A binder at this site on 5-aminolevulic acid synthase from Rhodobacterales faced a mixed surface. Aliphatic and aromatic side chains, which are favorably buried, lay among acids, amides and hydroxyls, which need new partners when they lose contact with water. All structures here were modeled and all outcomes computed, so every effect on binding is a prediction.

Target sequence, possibly a single domain: MGRKTMRTAGILAAVLWAGIAQAQDVPVETGVNGGSAVSLYLHPFLTPEEVSTLRVVASNEQALSLFVSSRSGHAALAVSPEDGFVRSGAPVPSAVALGDLPDAAAARMAALAECDKLRKGAAPCVVVLEVAPSS

Starting antibody Fv: VH: QVQLVQSGAEVKKPGASVKVSCKAFGYTFTRYYMHWVRQAPGQGLEWVGWINPNSGDTNYAQKFQGRVTMTRDTSISTAYMELSRLRSDDTAVYYCARNDPLLLVAWIWGQGTMVTVSS VL: DIQMTQSPSSVSASVGDRVTIACRASESVDELLNWYQQRPGKAPQLLIYAADILKSGVPSRFSGSGSGTDFTLTINSLQPEDFATYYCQQTFNLKATFGGGTKLEIK

Co-folded model of the target and the binder:
Amino acid sequence: MGRKTMRTAGILAAVLWAGIAQAQDVPVETGVNGGSAVSLYLHPFLTPEEVSTLRVVASNEQALSLFVSSRSGHAALAVSPEDGFVRSGAPVPSAVALGDLPDAAAARMAALAECDKLRKGAAPCVVVLEVAPSS
Amino acid sequence: QVQLVQSGAEVKKPGASVKVSCKAFGYTFTRYYMHWVRQAPGQGLEWVGWINPNSGDTNYAQKFQGRVTMTRDTSISTAYMELSRLRSDDTAVYYCARNDPLLLVAWIWGQGTMVTVSS
Amino acid sequence: DIQMTQSPSSVSASVGDRVTIACRASESVDELLNWYQQRPGKAPQLLIYAADILKSGVPSRFSGSGSGTDFTLTINSLQPEDFATYYCQQTFNLKATFGGGTKLEIK
Repeated sequence: MGRKTMRTAGILAAVLWAGIAQAQDVPVETGVNGGSAVSLYLHPFLTPEEVSTLRVVASNEQALSLFVSSRSGHAALAVSPEDGFVRSGAPVPSAVALGDLPDAAAARMAALAECDKLRKGAAPCVVVLEVAPSS
Repeated sequence: QVQLVQSGAEVKKPGASVKVSCKAFGYTFTRYYMHWVRQAPGQGLEWVGWINPNSGDTNYAQKFQGRVTMTRDTSISTAYMELSRLRSDDTAVYYCARNDPLLLVAWIWGQGTMVTVSS
Repeated sequence: DIQMTQSPSSVSASVGDRVTIACRASESVDELLNWYQQRPGKAPQLLIYAADILKSGVPSRFSGSGSGTDFTLTINSLQPEDFATYYCQQTFNLKATFGGGTKLEIK
């Protein structure tokens, strides 16, 4: 394995309210990339290209550093299920990565808000990648 | 839609300077590095340098140290590249390009600006 | 600075041929290598990023492989539109350097 190991967290059926209405049946790959903990949410709408791209960001330290400029804070990537982020062969403005936030909830909320503002699709944006300090 | 629009073609004499502009649309200008790349007629692609539009920090290829200056104006989402003491071998198309971290530094390119240096 | 060496500098081939283009980095760039196609008078167009990820819309006859210092672009069953110049680009650091290019010409 030439890349950092990602661990599938499995699908947990849980009822959660307003604070974390998570995608309960979405597979999650977790791992450590440099000084960061990374969670990759494999939503069914993601294309094989999109999954491959996210796995490189999740496992390659240099790729992650270009994605998130600081590793001391929290980051999240939100995408529109209908817009994607690599489907048009051009950058998708609604695919939003935000970092240097104080906690995971702040990062998630900021990325979702900006993605929802910019999306063309009707479905609300979802988080596909989260980055946190490794301890 | 994400787009980079560059200034028009320039004709200059040796010894002069040229300043090329690159206006960004459809994304937050200060969140991504802006690169400059040139291509002489019939030649390969040559990286000139980058600017961080947020901080103004720059990094230039060694070949261009002392002759290139990259700046930006964040109020109009525009990056600039100025090349001084022009020579005939500076004749090239100059591209601005933004990296896209979601595509693992796959770049979004401007349309290019032809700079011709001739006596 | 990371040096990128491309070979060959030109290739003559026929429609239907398989062509392989090599790119070597002076030091490891992990898998962070892109391949571009450029037609005369146009900006480069991305084909493959991160060594082997095919950009959306690029035909499946294009493929990439490699990691570290040695990389390959392969075009299976060449089509008339594939005659262009091809560049590799390392993106391991922000000093994104390019290979010297490979011009693919019709035989």

Numbering runs sequentially along each chain, and binder residues are marked VH or VL. Each trial made one or more swaps in the working design, the best up to that point.

## Trial 1: VL 31

VL E31D, in CDR-L1, was predicted to bind more weakly than the start. The glutamate had touched target Val56 and hydrogen-bonded to Asn60. Aspartate met target Arg3 instead, perhaps because its reach was shorter, and was not kept.

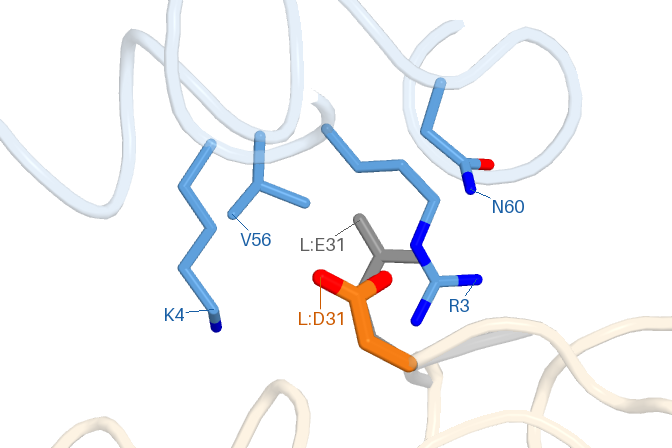
VL E31D near target Arg3, Val56 and Asn60, with the old side chain gray, the new one orange and target residues blue. Throughout, dashed lines are the polar contacts of just the one model drawn; the discussion ignores those that don't recur across predictions.

## Trial 2: VL 94

VL L94K, in CDR-L3, was superior by the score and entered the working design. Leucine had rested against target Leu66, whereas lysine only grazed Gln62, Ser65 and Leu66. The benefit may have arisen elsewhere, as VH Thr28 gained a hydrogen bond to target Glu114 and VH Arg31 reached target Leu98.

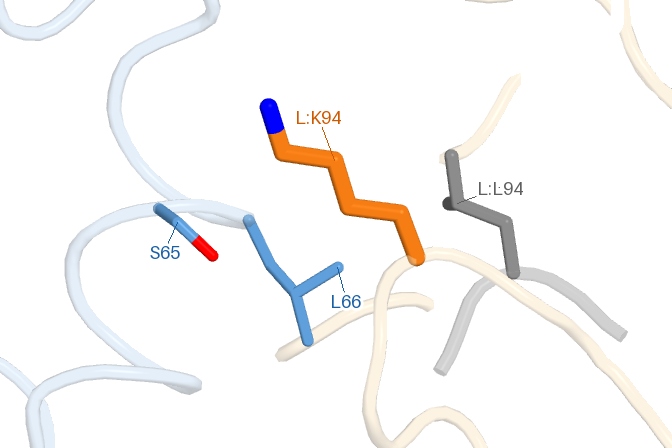
VL L94K beside target Ser65 and Leu66.

## Trial 3: VL 32 and 91

With VL L32K+T91W, predicted binding was far worse. VL Leu32 had lain against target Gln62 and Ala63, while VL Thr91 skimmed target Leu66. The variant could not be placed reliably, leaving the roles of charge and bulk unresolved.

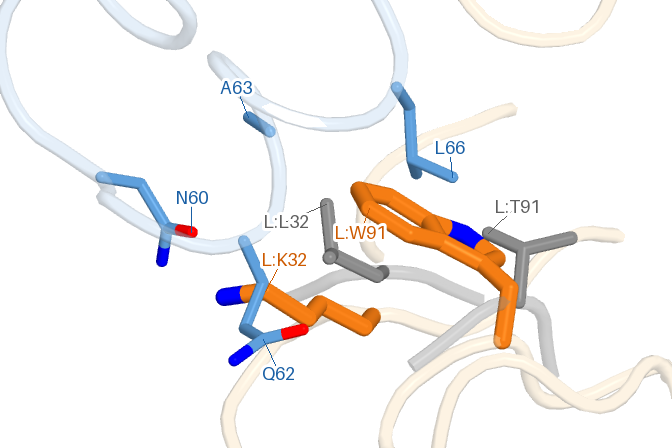
VL L32K+T91W overlaid on the earlier pose, near target Asn60, Gln62, Ala63 and Leu66.

## Trial 4: VL 31 and 92

VL E31N+F92Y was far inferior by the score. VL Glu31 had engaged target Val56 and Asn60, and VL Phe92 had leaned on target Gln62. The swaps removed a charge and added a hydroxyl, but no dependable model emerged to explain the loss.

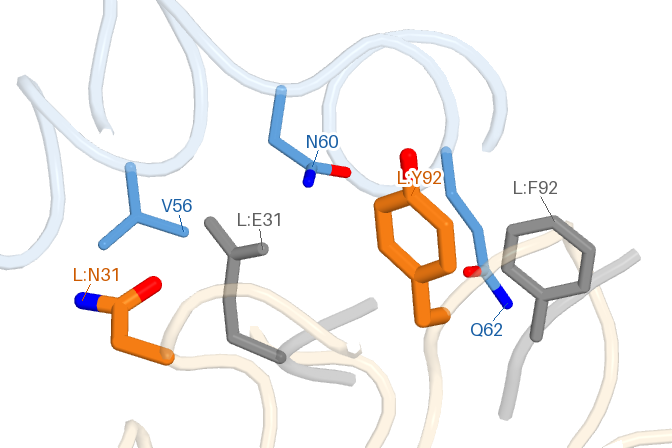
VL E31N+F92Y with target Val56, Asn60 and Gln62.

## Trial 5: VL 32

VL L32F was predicted to bind much more weakly. A rigid ring may have fitted poorly where leucine met target Gln62 and Ala63, although the variant's placement was too uncertain to confirm this.

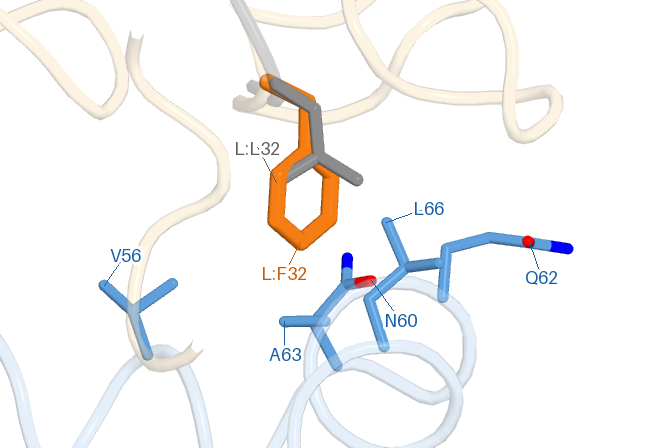
VL L32F among target Val56, Asn60, Gln62, Ala63 and Leu66.

## Trial 6: VL 30 and 56

The pair VL D30Q+S56Q was predicted to bind worse. VL Gln30 preserved the hydrogen bond to target Asn60. In CDR-L2, VL Gln56 kept its backbone bond to target Glu49 but lost serine's bond to the Ser88 backbone, suggesting that a short side chain suited that loop. VH contacts with target Leu77, Leu98 and Glu114 also disappeared.

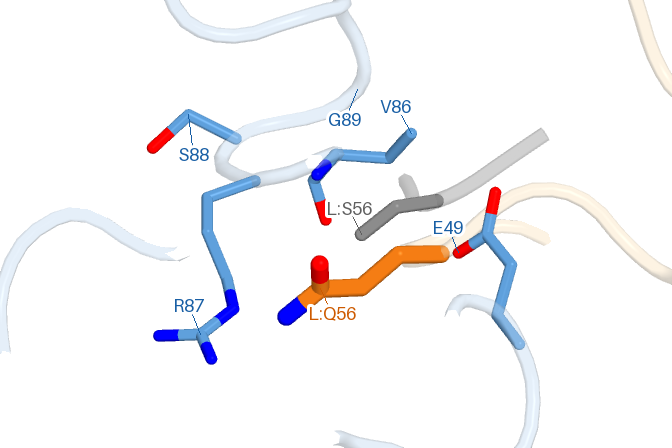
VL S56Q beside target Glu49, Ser88 and Gly89.

## Trial 7: VL 31 and 92

VL E31A+F92I proved inferior by the score. VL Ile92 still met target Gln62, but VL Ala31 gave up the contact with target Val56 and the hydrogen bond to Asn60. VH Thr28 also lost its bond to target Glu114. Neither swap could be blamed separately.

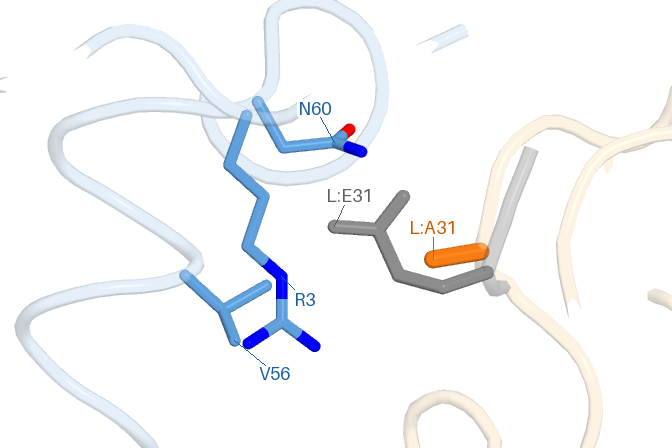
VL E31A with target Arg3, Val56 and Asn60.

## Trial 8: VH 101 and VL 31

VH P101L + VL E31D was predicted to bind more tightly, and both swaps were carried forward. In CDR-H3, proline had touched target Phe67, while leucine reached a hydrophobic patch of Leu77, Phe85, Ala95 and Ala97. This time VL Asp31 held the hydrogen bond to target Asn60, although VL Asp30 lost its own.

Among other shifts, VH Tyr33 picked up target Leu66 and VH Leu102 picked up target Val57, while VH Leu103 left target Val86. Better nonpolar burial was a plausible cause, since VL E31D alone had hurt the starting design, but VH P101L was never tested separately.

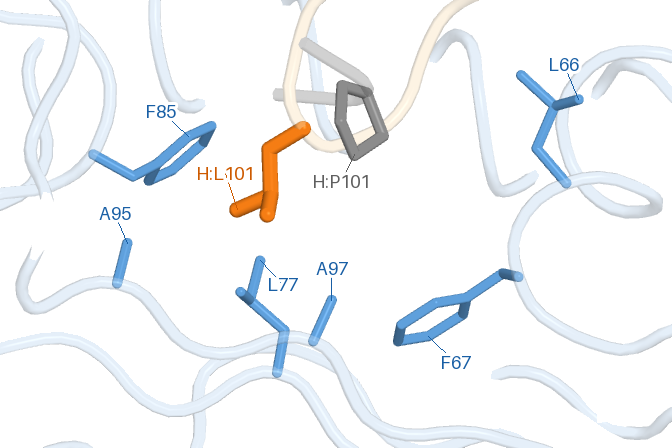
VH P101L among target Phe67, Leu77, Phe85, Ala95 and Ala97.

## Trial 9: VH 31 and 102

After VH R31K+L102D, the design was predicted to bind far worse. VH Arg31 had contacted target Leu98 and formed a salt bridge with Glu114, but lysine found no stable partner. VH Leu102 had nestled against target Val57, Phe67 and Leu77, whereas aspartate only brushed Phe85, Val86, Pro91 and Val92 as the binder shifted. Burying a carboxylate was probably unfavorable, though either swap could have contributed.

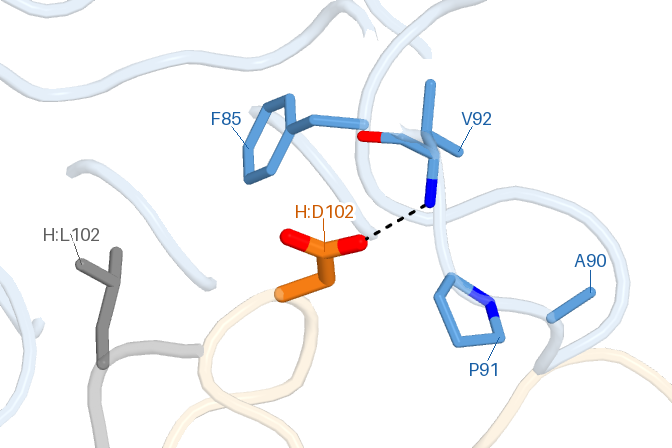
VH L102D near target Phe85, Pro91 and Val92, with the old binder overlaid on the new pose.

## Trial 10: VH 104

VH L104E was inferior by the score. Glutamate touched target Leu66 as leucine had, but its charge was presumably a poorer match for that nonpolar neighbor. Surrounding contacts were both gained and lost, with VH Leu103 reaching target Val57 and VH Val2 leaving target Pro91.

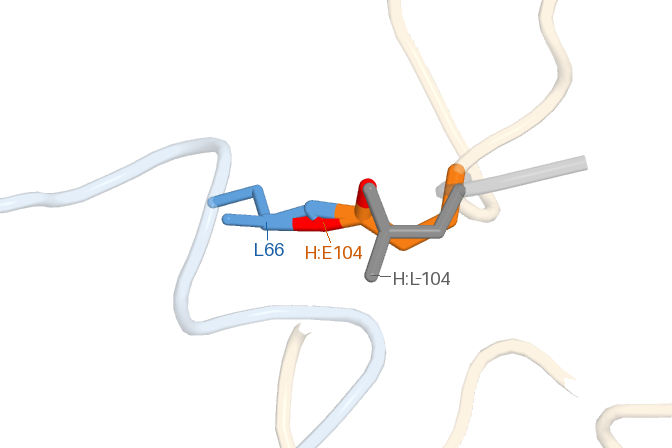
VH L104E beside target Leu66.

## Trial 11: VL 49

The framework swap VL Y49F gave a design predicted to bind far more weakly. Tyrosine had both packed against and hydrogen-bonded to target Glu49 and Thr53. Phenylalanine retained only the packing with Glu49, which suggested that the hydroxyl was an anchor. The salt bridge from VH Arg31 to target Glu114 also vanished.

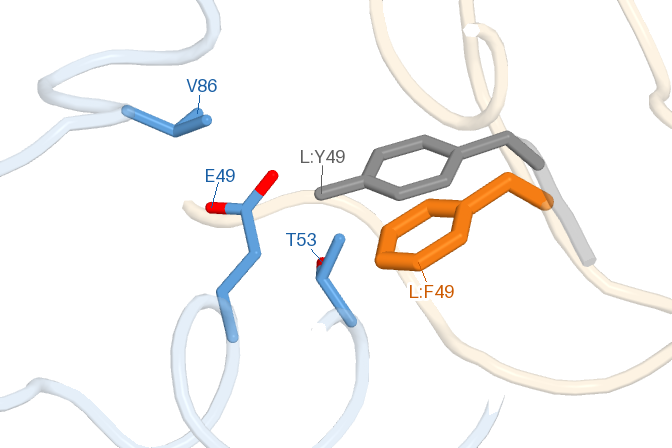
VL Y49F with target Glu49, Thr53 and Val86.

## Trial 12: VH 33 and VL 94

VH Y33F + VL K94F came out far inferior by the score. VH Phe33 stayed against target Leu66, and VL Phe94 sat more closely against target Gln62 and Ser65 than lysine had. These contacts did not explain the decline.

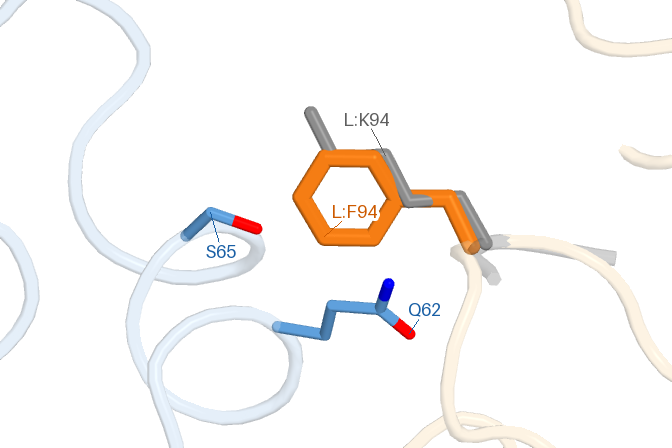
VL K94F beside target Gln62 and Ser65.

## Trial 13: VH 32 and 104

VH Y32M+L104D was predicted to bind much worse. VH Tyr32 had only grazed target Ala95, while VH Leu104 had rested on target Leu66. An acid at VH 104 may again have been unwelcome, but the second swap and the lack of a trustworthy pose left this uncertain.

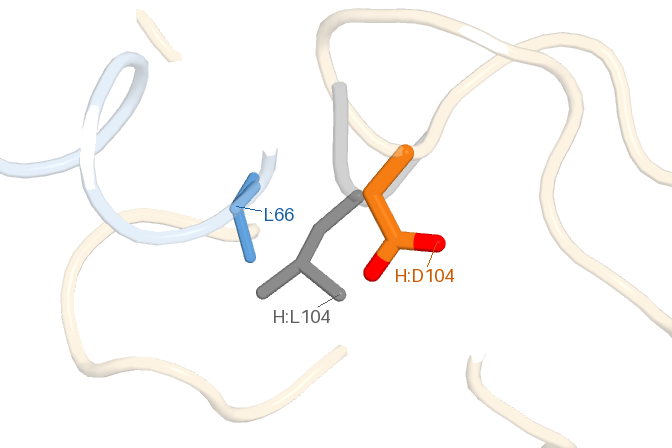
VH L104D with target Leu66.

## Trial 14: VH 100

VH D100M, in CDR-H3, was predicted to bind far more tightly and joined the working design. Aspartate had lightly touched target Thr53 and Val86, and methionine merely brushed Val86. Elsewhere, VH Trp107 settled against target Ala90 and Pro91, and VL Ser56 gained a hydrogen bond to the target Gly89 backbone, while CDR-H3 contacts with target Leu77 and Ala97 were lost. Removing a poorly paired charge may have helped the binder seat against the target loop.

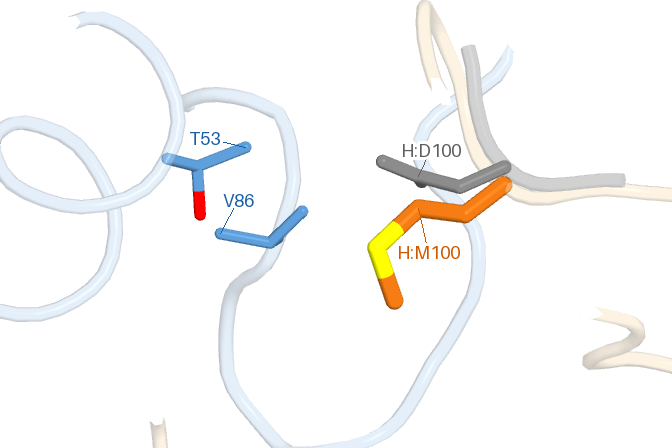
VH D100M near target Thr53 and Val86.

## Trial 15: VH 104 and 107

VH L104G+W107A was far inferior by the score. Glycine scarcely reached target Leu66, and alanine lost tryptophan's hold on target Ala90 and Pro91. New contacts from VH Leu102 and Leu103 apparently could not replace the missing nonpolar surface.

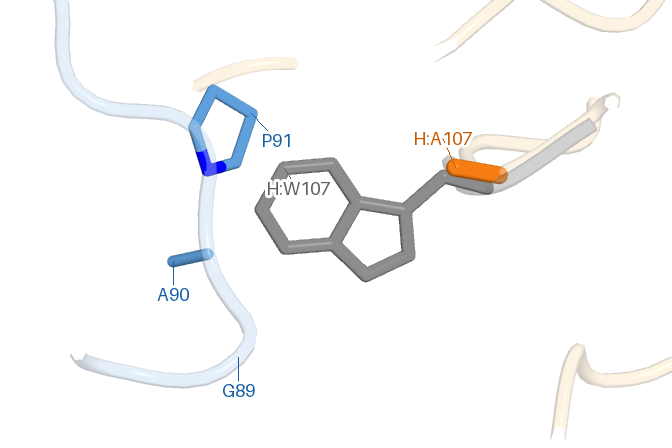
VH W107A beside target Gly89, Ala90 and Pro91.

## Trial 16: VL 32

VL L32F, now in the updated working design, was predicted to bind worse. Leucine had touched target Asn60, and phenylalanine added Val56, while VL Phe92 gained a backbone hydrogen bond to target Gln62. However, VL Ala50 lost target Val56, so the ring may have displaced a useful neighbor.

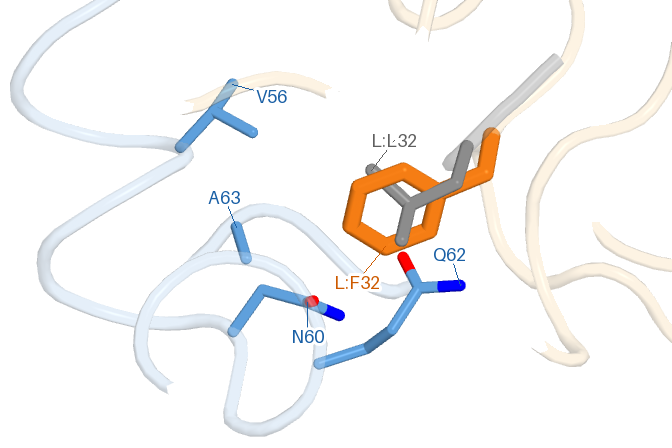
VL L32F among target Val56, Asn60, Gln62 and Ala63.

## What the predictions favored

The best design came from trial 14. It carried VH D100M+P101L and VL E31D+L94K and was predicted to bind far better than the start, with a confidently modeled interface.

Final sequence: VH: QVQLVQSGAEVKKPGASVKVSCKAFGYTFTRYYMHWVRQAPGQGLEWVGWINPNSGDTNYAQKFQGRVTMTRDTSISTAYMELSRLRSDDTAVYYCARNMLLLLVAWIWGQGTMVTVSS VL: DIQMTQSPSSVSASVGDRVTIACRASESVDDLLNWYQQRPGKAPQLLIYAADILKSGVPSRFSGSGSGTDFTLTINSLQPEDFATYYCQQTFNKKATFGGGTKLEIK

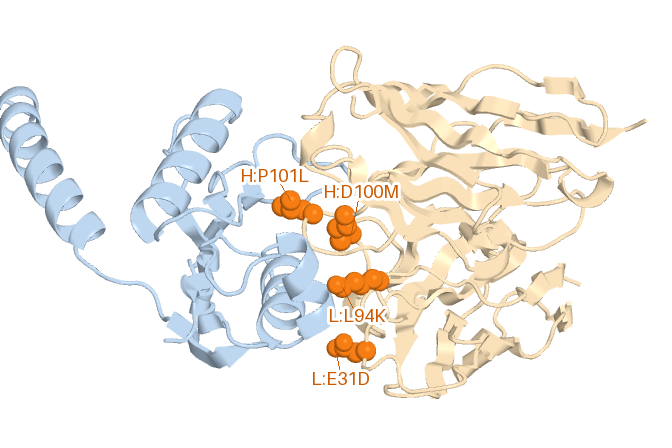
The final complex, with the target pale blue, the binder pale orange and the changed side chains as orange spheres.

The predictions favored a hydrophobic CDR-H3, with VH Leu101 on target Phe85 and Ala95, VH Leu102 on target Val57 and Phe67, and VH Leu104 joining CDR-H1 Tyr33 on target Leu66. VH Trp107 and Ile108 covered target Pro91, and methionine was strongly preferred to aspartate at VH 100 despite little direct contact.

Around this core, the models favored specific polar partners: the VL Tyr49 hydroxyl for target Glu49 and Thr53, small VL Ser56 for the target backbone at Ser88 and Gly89, and VH Arg31 for target Glu114. Leucine fared best at VL 32, as did lysine at VL 94.

Single swaps argued against removing the VL Tyr49 hydroxyl, placing phenylalanine at VL 32 or putting glutamate at VH 104. Paired swaps suggested, less conclusively, avoiding aspartate at VH 102 or 104 and very small side chains at VH 104 and 107.